# Reshaping a nanobody against a Bacillales monooxygenase

The target was an antibiotic biosynthesis monooxygenase from Bacillales, possibly a single domain of it. The site ran from a helical face, through a loop, onto a strand with backbone groups available for hydrogen bonding.

Target sequence: MHIIHAHIHVKEEKRDAFLEEVKPLITGSQAEEGNITYRLYEDTEAPNQFVMLEEWVDQKAIDIHNETEHFKNFGKKAKDYFKQAPEVKVFAVTEQ

Starting nanobody (VHH): EVQLVESGGGLVQAGGSLRLSCVASGITLSYLQLAWYRQPPGNERDWVATILYEFTYYADSVKGRFTVSRDNAKNTLYLQMNSLEPEDTATYYCWDHQNDIWGQGTLVTVSS

Co-folded model of the target and the binder:
């Protein structure tokens, strides 16, 4: 199983647009066969700082996800919403 | 052992161009988040550019002048710097976000 934390810093004036545009990404990602979890959280002490918590069955599932239209479409639009690049870490974990 | 080694720094006149390279060993760059930072003399490190999969991101101060890219066959990250200004004078570092590994840096000096 692979876990991804994608930290996202959104411009204050772009918050509503980001939250609207991220919905197709979330819905599409949750529909992928290899997806276990795909959810957006916001830091309660830091408005407009988000993390996408992702869980995937394996690296192949992540590679497929990165080629999807919902991922690519979001990535093209998202550059305008972010204060900085997303900060992404991937963890390979041993299942119980 | 994982290492990042920058090269390509030097002295260049304002308006000039320079290409920096960051060669990785012990890791594969093709799917990692990689970044360029710079540290002007007497200042903190500032973010310059990031590459994540096929997406590239730039600080406003360098947008339109700098291009980050990677060559997976050479396991190398590049920073193409055009229209250089004296304010671009700094030590430039590459950074592997996943492993929190920095290179040793390469000095860029832009003269008027």
């Amino acid at each position: 199983m692979h876990i991804i934390h994608a930290h996202i810093h959104v411009k204050e004036e772009k918050r509503d647009a980001f939250l609207e545009e991220v919905k197709p990404l979330i819905t599409g990602s949750q529909a992928e066969e290899g997806n276990i979890t795909y959810r957006l959280y916001e830091d309660t002490e830091a408005p407009n700082q988000f993390v996408m918590l992702e869980e995937w069955v394996d690296q192949k599932a992540i590679d497929i996800h990165n080629e999807t239209e919902h991922f690519k479409n979001f990535g093209k639009k998202a550059k305008d919403y972010f204060k900085q690049a997303p900060e992404v870490k991937v963890f390979a974990v041993t299942e119980q | 052992e994982v290492q990042l080694v920058e090269s390509g720094g030097g002295l260049v006149q304002a308006g000039g161009s320079l290409r920096l390279s960051c060669v990785a060993s012990g890791i594969t760059l093709s799917y990692l988040q990689l970044a360029w930072y710079r540290q002007p003399p007497g200042n903190e490190r500032d973010w310059v550019a990031t590459i994540l999969y096929e997406f590239t991101y730039y600080a406003d101060s360098v947008k339109g002048r700098f291009t980050v890219s990677r060559d997976n066959a050479k396991n190398t990250l590049y920073l193409q710097m055009n229209s250089l200004e004296p304010e671009d004078t700094a030590t430039y570092y590459c950074w592997d976000h996943q492993n929190d590994i920095w290179g040793q840096g390469t000095l860029v000096t832009v003269s008027s």

All structures and outcomes here were computed, and none was measured at the bench. Each mutant was built on, and compared with, the parent sequence, meaning the best design up to that point. Numbering is sequential along each chain and follows no antibody scheme.

## The CDRs across helix, loop and strand

Y57F, in CDR2, left predicted binding about the same. The binder's Tyr57 had rested against target Lys79, Phe82, Ala85 and Pro86, and Phe kept all these neighbours. The hydroxyl apparently added little in this setting, and Tyr stayed.

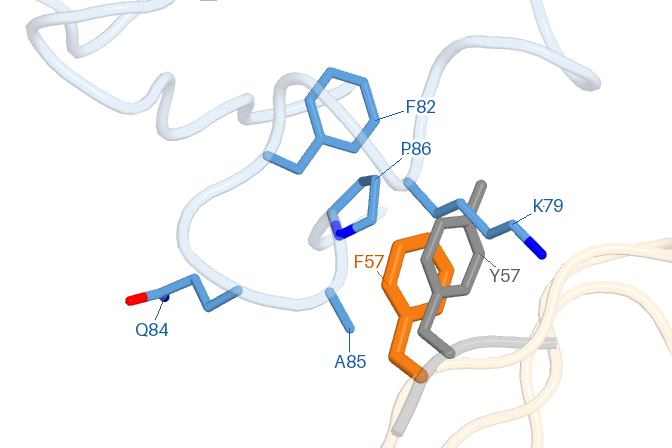
Y57F beside target Lys79, Phe82, Ala85 and Pro86, with the old side chain gray, the new one orange and target residues blue. Only one of the repeated predictions is pictured each time, with dashes for its possible hydrogen bonds; the text counts only contacts that most of the models share.

The CDR3 swap H97N also finished level and was not kept. His97 had lain along target Glu87, Val88 and Lys89, hydrogen bonding to the Val88 backbone. Asn lost that packing but preserved the bond and added a backbone hydrogen bond with Lys89. Binder Tyr31 and Gln98 also picked up target Gln59 and Lys89, respectively, so gains may have offset losses.

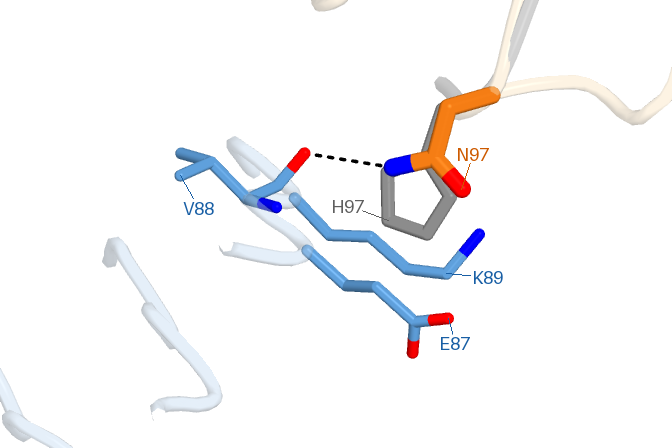
H97N with target Glu87, Val88 and Lys89.

F55P, in CDR2, came out far behind in the prediction. Phe55 had covered Phe71, Gly75 and Lys79 on the target helix, whereas the mutant could not be placed reliably. Glycine leaves room on a helix for a ring to lie flat, and proline probably failed to fill that space while also constraining the binder's loop.

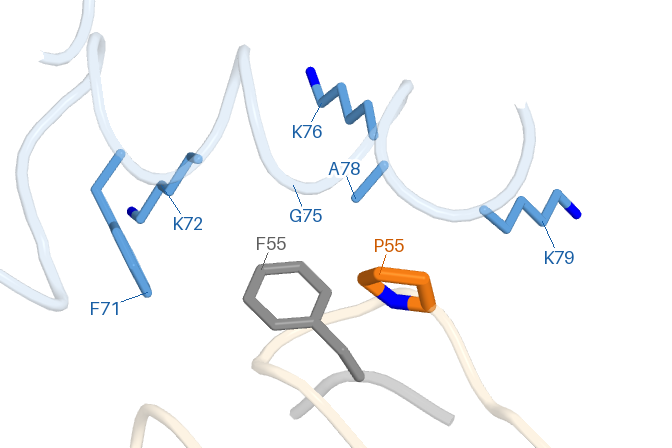
F55P with target Phe71, Gly75, Lys79 and their neighbours.

Q33R, in CDR1, was a much poorer predicted binder. Gln33 had hydrogen bonded to the backbone of target Pro86 and Val88, and with Arg no dependable complex emerged. An amide can both donate and accept hydrogen bonds, which likely suited this backbone better than a longer side chain that only donates.

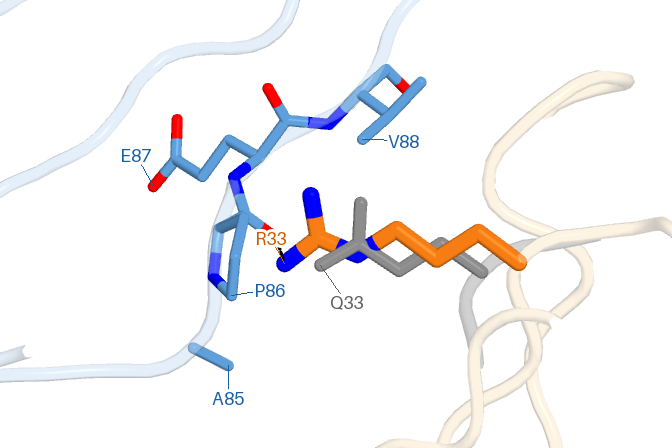
Q33R with target Ala85 through Val88.

With Y57L, the design fell far behind in the prediction. Its placement became uncertain, leaving no clear counterpart to the ring's contacts with target Lys79, Phe82, Ala85 and Pro86. Since Phe had been tolerated, the position seemed to need an aromatic face more than hydrophobicity alone.

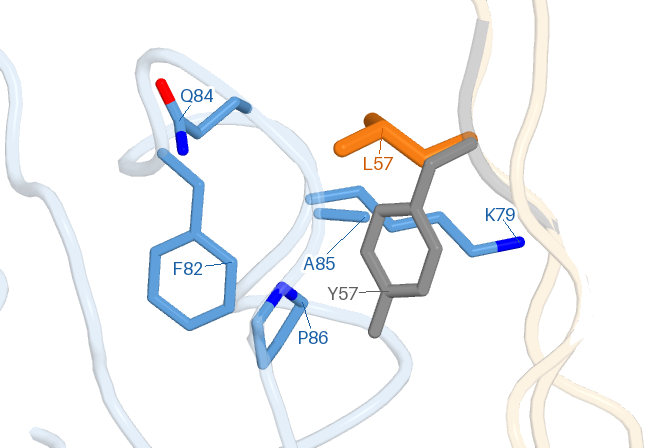
Y57L laid onto the earlier design's pose, with target Lys79, Phe82, Ala85 and Pro86.

Y53Q, also in CDR2, gave a poorer predicted binder. Tyr53 had leaned on the target's helical Asn66 and Phe71, but the Gln mutant had no trustworthy binding arrangement. A flexible amide was presumably a poor substitute for a ring next to Phe71.

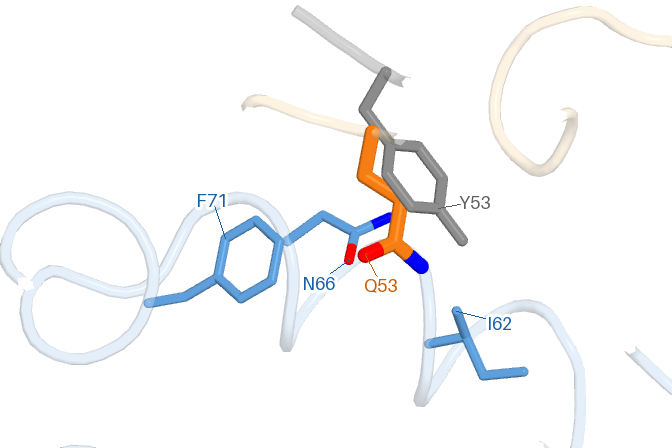
Y53Q with target Ile62, Asn66 and Phe71.

## The rim and centre of the interface

Y31K, in CDR1, came out ahead in the prediction and became the parent sequence. Neither Tyr nor Lys made steady contact with the target, although neighbouring binder Leu32 now touched target Val88. The benefit may have been indirect, as no contact at position 31 explained it.

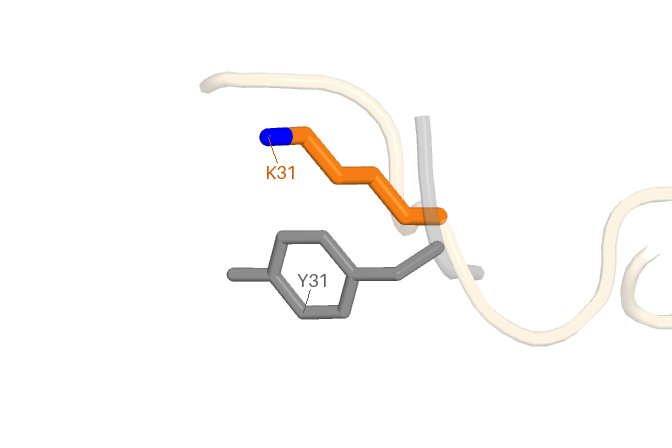
Y31K, with no target residue close enough to be drawn.

T56D, in CDR2, made no real difference to predicted binding. Thr56 had only grazed target Lys79, while Asp formed a salt bridge and a backbone hydrogen bond with it, and binder Phe55 gained contact with the same lysine. Exposed charge pairs often barely repay the cost of shedding water, which may have applied here. Thr was retained.

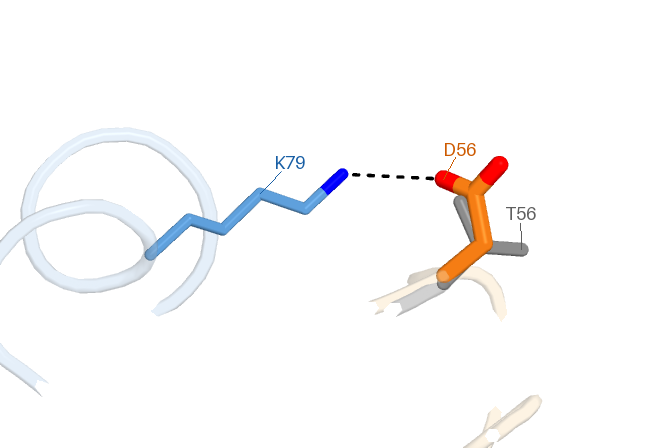
T56D with target Lys79.

Q33H proved a far poorer predicted binder. Where Gln33 had bonded to the backbone of target Pro86 and Val88, the mutant yielded no credible docking. His is polar too, but its rigid ring probably could not reproduce the amide's geometry.

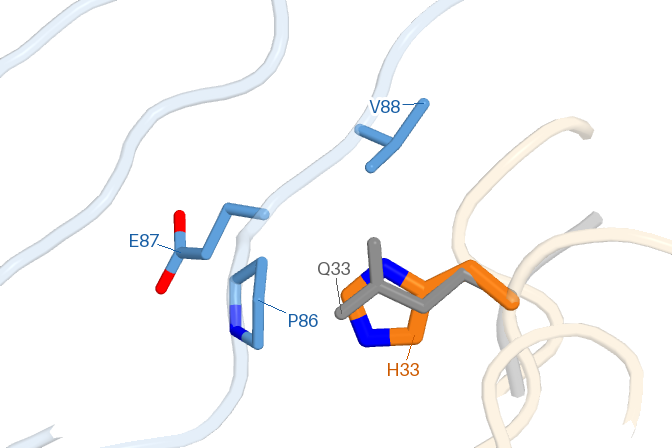
Q33H with target Pro86, Glu87 and Val88.

T56E roughly tied with the parent sequence and was set aside. Like Thr, Glu only brushed target Lys79, though binder Phe55 again gained contact there. Neither acidic swap had offered a predicted advantage.

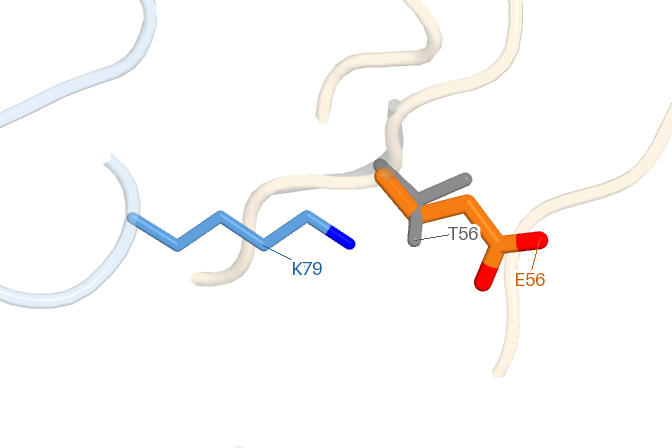
T56E with target Lys79.

Y57S landed far behind in the prediction. The ring that had lain against target Lys79 and the following loop was gone, and the mutant's position was unresolved. Ser offered a hydroxyl without a ring and Phe the reverse, so the comparison pointed to the ring as the important part.

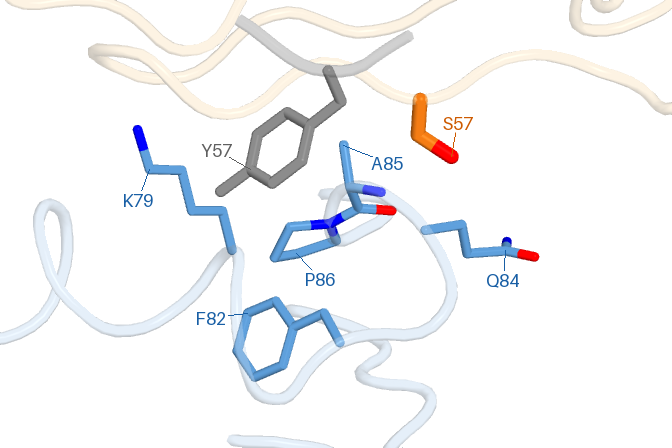
Y57S with target Lys79, Phe82, Ala85 and Pro86.

## CDR1 against the target strand

L32A left the prediction essentially unchanged and was not carried forward. Ala lost the contact that Leu32 had made with target Val88, while binder Lys31 gained a salt bridge to target Asp63. One change may have compensated for the other.

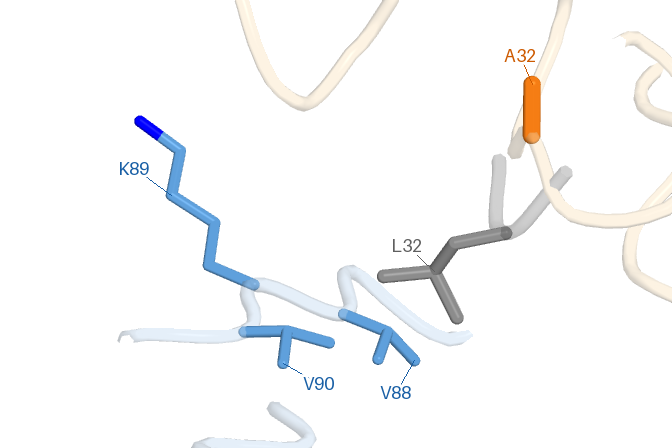
L32A with target Val88, Lys89 and Val90.

L32I was a better predicted binder and joined Y31K in the parent sequence. Leu had reached only target Val88, whereas Ile touched Val90 as well. Alternate residues on a strand point the same way, so these valines formed a small hydrophobic patch, which the beta-branched Ile seemed to fit more closely.

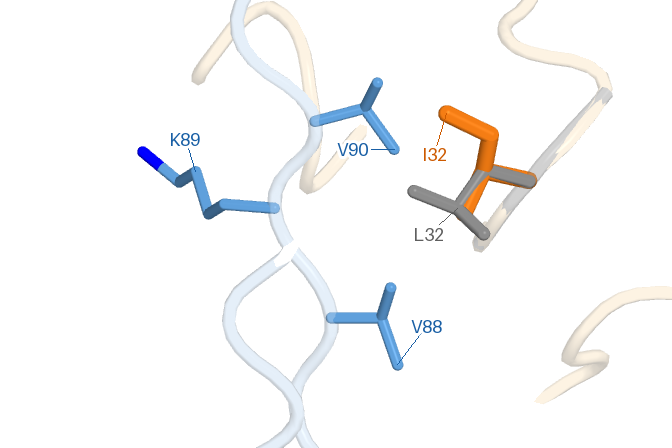
L32I with target Val88, Lys89 and Val90.

Q33H, tried on this updated parent sequence, came out far behind in the prediction. This time the contacts were readable: His sat against target Glu87 and lacked the backbone hydrogen bonds to Pro86 and Val88. That supported the idea that those bonds anchored CDR1.

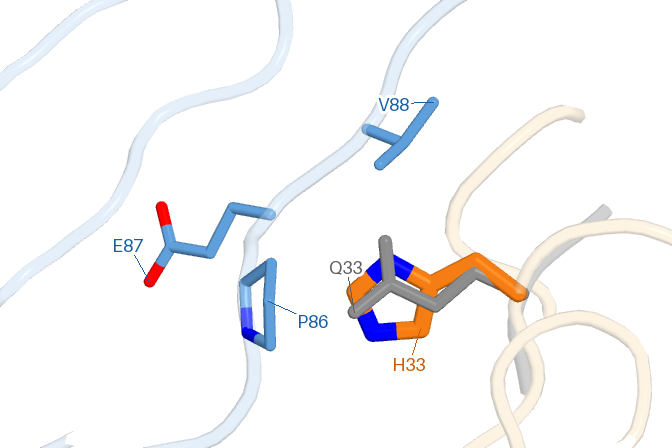
Q33H with target Pro86, Glu87 and Val88.

## From the target helix to the surface around Pro86

F55Y made a poorer predicted binder. Phe55 had contacted target Phe71, Gly75, Lys76 and Lys79, but Tyr kept only Phe71 and Gly75. Binder Tyr53 also lost target Phe71, although binder Thr56 gained a backbone hydrogen bond with Lys79. Accommodating the hydroxyl may have shifted both rings on the helix.

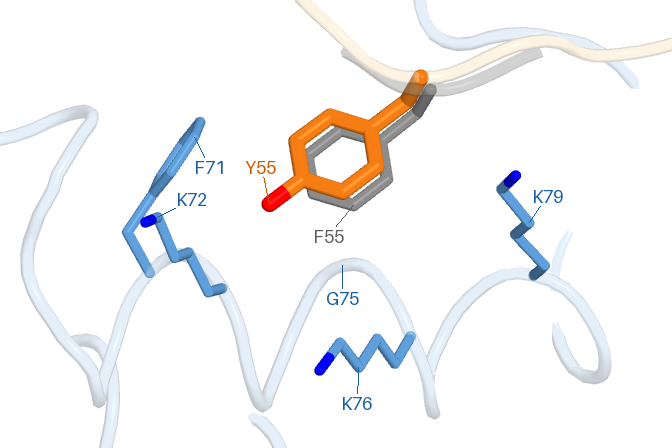
F55Y with target Phe71, Lys72, Gly75, Lys76 and Lys79.

T50I, in CDR2, came out far ahead in the prediction and was added to the parent sequence. Thr50 had touched target Ala85, whereas Ile sat on Pro86, plausibly a good match between nonpolar surfaces.

The rest of CDR2 rearranged too. Binder Glu54 gained a salt bridge to target Lys72, while also approaching the like-charged Glu67. Binder Tyr57 left target Ala85 and Pro86 and hydrogen bonded to the Gly75 backbone, and binder Leu52 gave up Pro86. The gain may therefore have reflected this wider reseating as well as the new side chain's own contact.

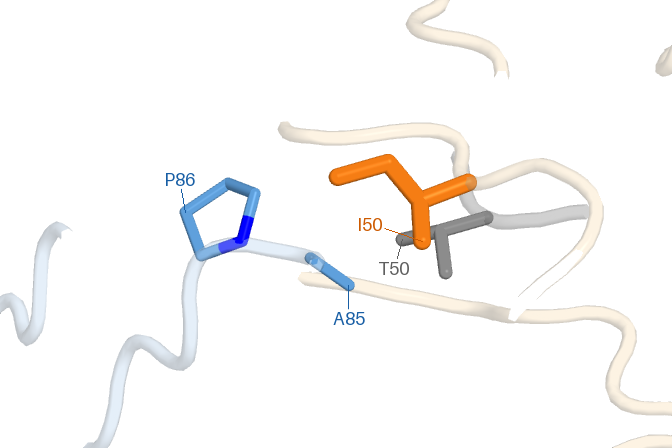
T50I with target Ala85 and Pro86.

The nearby CDR2 swap L52M fell behind in the prediction. Leu52 had rested on target Val88, and Met moved to Pro86. Binder Ile32 lost target Val88 and Val90, and binder Gln33 lost its bond to the Pro86 backbone. New packing of Gln33 on Val88 and of binder Ile50 on target Ala85 evidently did not compensate. Branched Leu may have helped keep CDR1 seated on the strand.

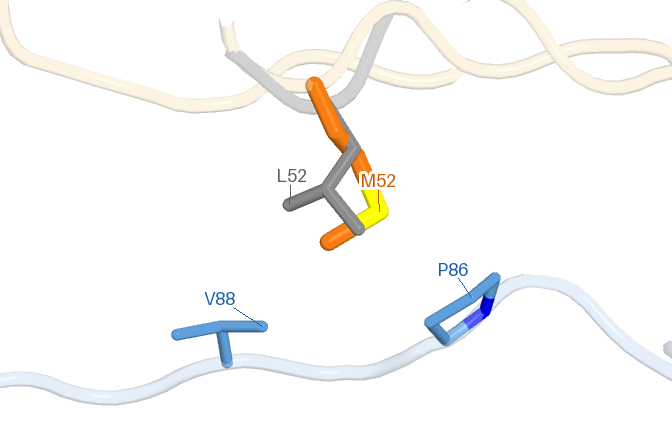
L52M with target Pro86 and Val88.

Q33R, now in the Ile50 background, was a poorer predicted binder, though by less than before. Arg lay against target Val88 without Gln's backbone hydrogen bonds, and binder Ile32 lost the valine patch. Binder Ile50, Leu52 and Gln98 gained target Ala85, Pro86 and Lys89, respectively, but this packing apparently could not replace what CDR1 had lost.

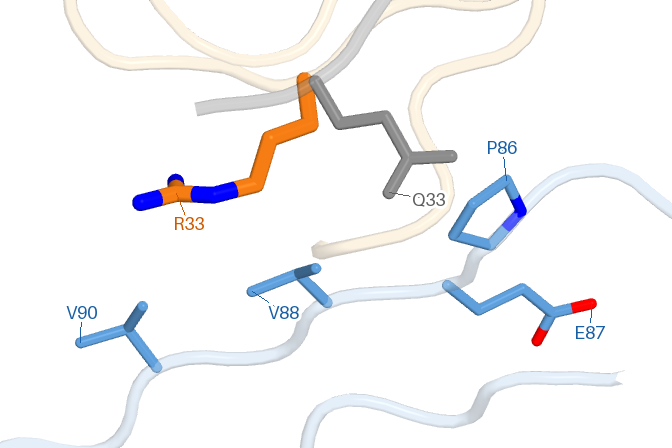
Q33R with target Pro86, Glu87, Val88 and Val90.

## The whole interface

The best design overall was Y31K+L32I+T50I. It was a far better predicted binder than the starting nanobody, and its interface was modelled with confidence.

Final sequence: EVQLVESGGGLVQAGGSLRLSCVASGITLSKIQLAWYRQPPGNERDWVAIILYEFTYYADSVKGRFTVSRDNAKNTLYLQMNSLEPEDTATYYCWDHQNDIWGQGTLVTVSS

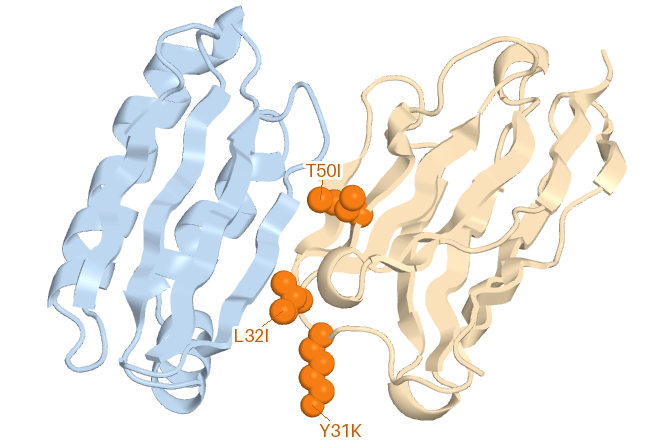
The final complex, with the target pale blue, the binder pale orange and the side chains changed by Y31K+L32I+T50I as orange spheres.

Along the target's strand and the loop before it, the predictions favored backbone hydrogen bonds flanked by branched hydrophobic side chains. Binder Gln33 bonded to target Pro86 and Val88, and binder Gln98 to Val90. Around them, binder Ile32 covered Val88 and Val90, Leu52 met Val88, and Ile50 met Pro86. Lys was preferred to Tyr at binder position 31, for unclear reasons, while position 97 accepted His or Asn.

On the helical face, the predictions favored aromatic rings: Tyr at binder position 53, Phe at 55 and Tyr at 57. Phe also served at 57, but was tested only before Tyr57 gained its bond to target Gly75. In the framework, Trp47 lay on the target loop, and Asp60 and Lys63 paired with target Lys11 and Asp80, though none of these was varied.

The swaps to avoid, by these predictions, were Arg or His at binder position 33, Met at 52, Tyr at 55, and those that removed the ring at 53, 55 or 57. An acidic side chain at 56 brought no predicted gain, even when it formed a salt bridge.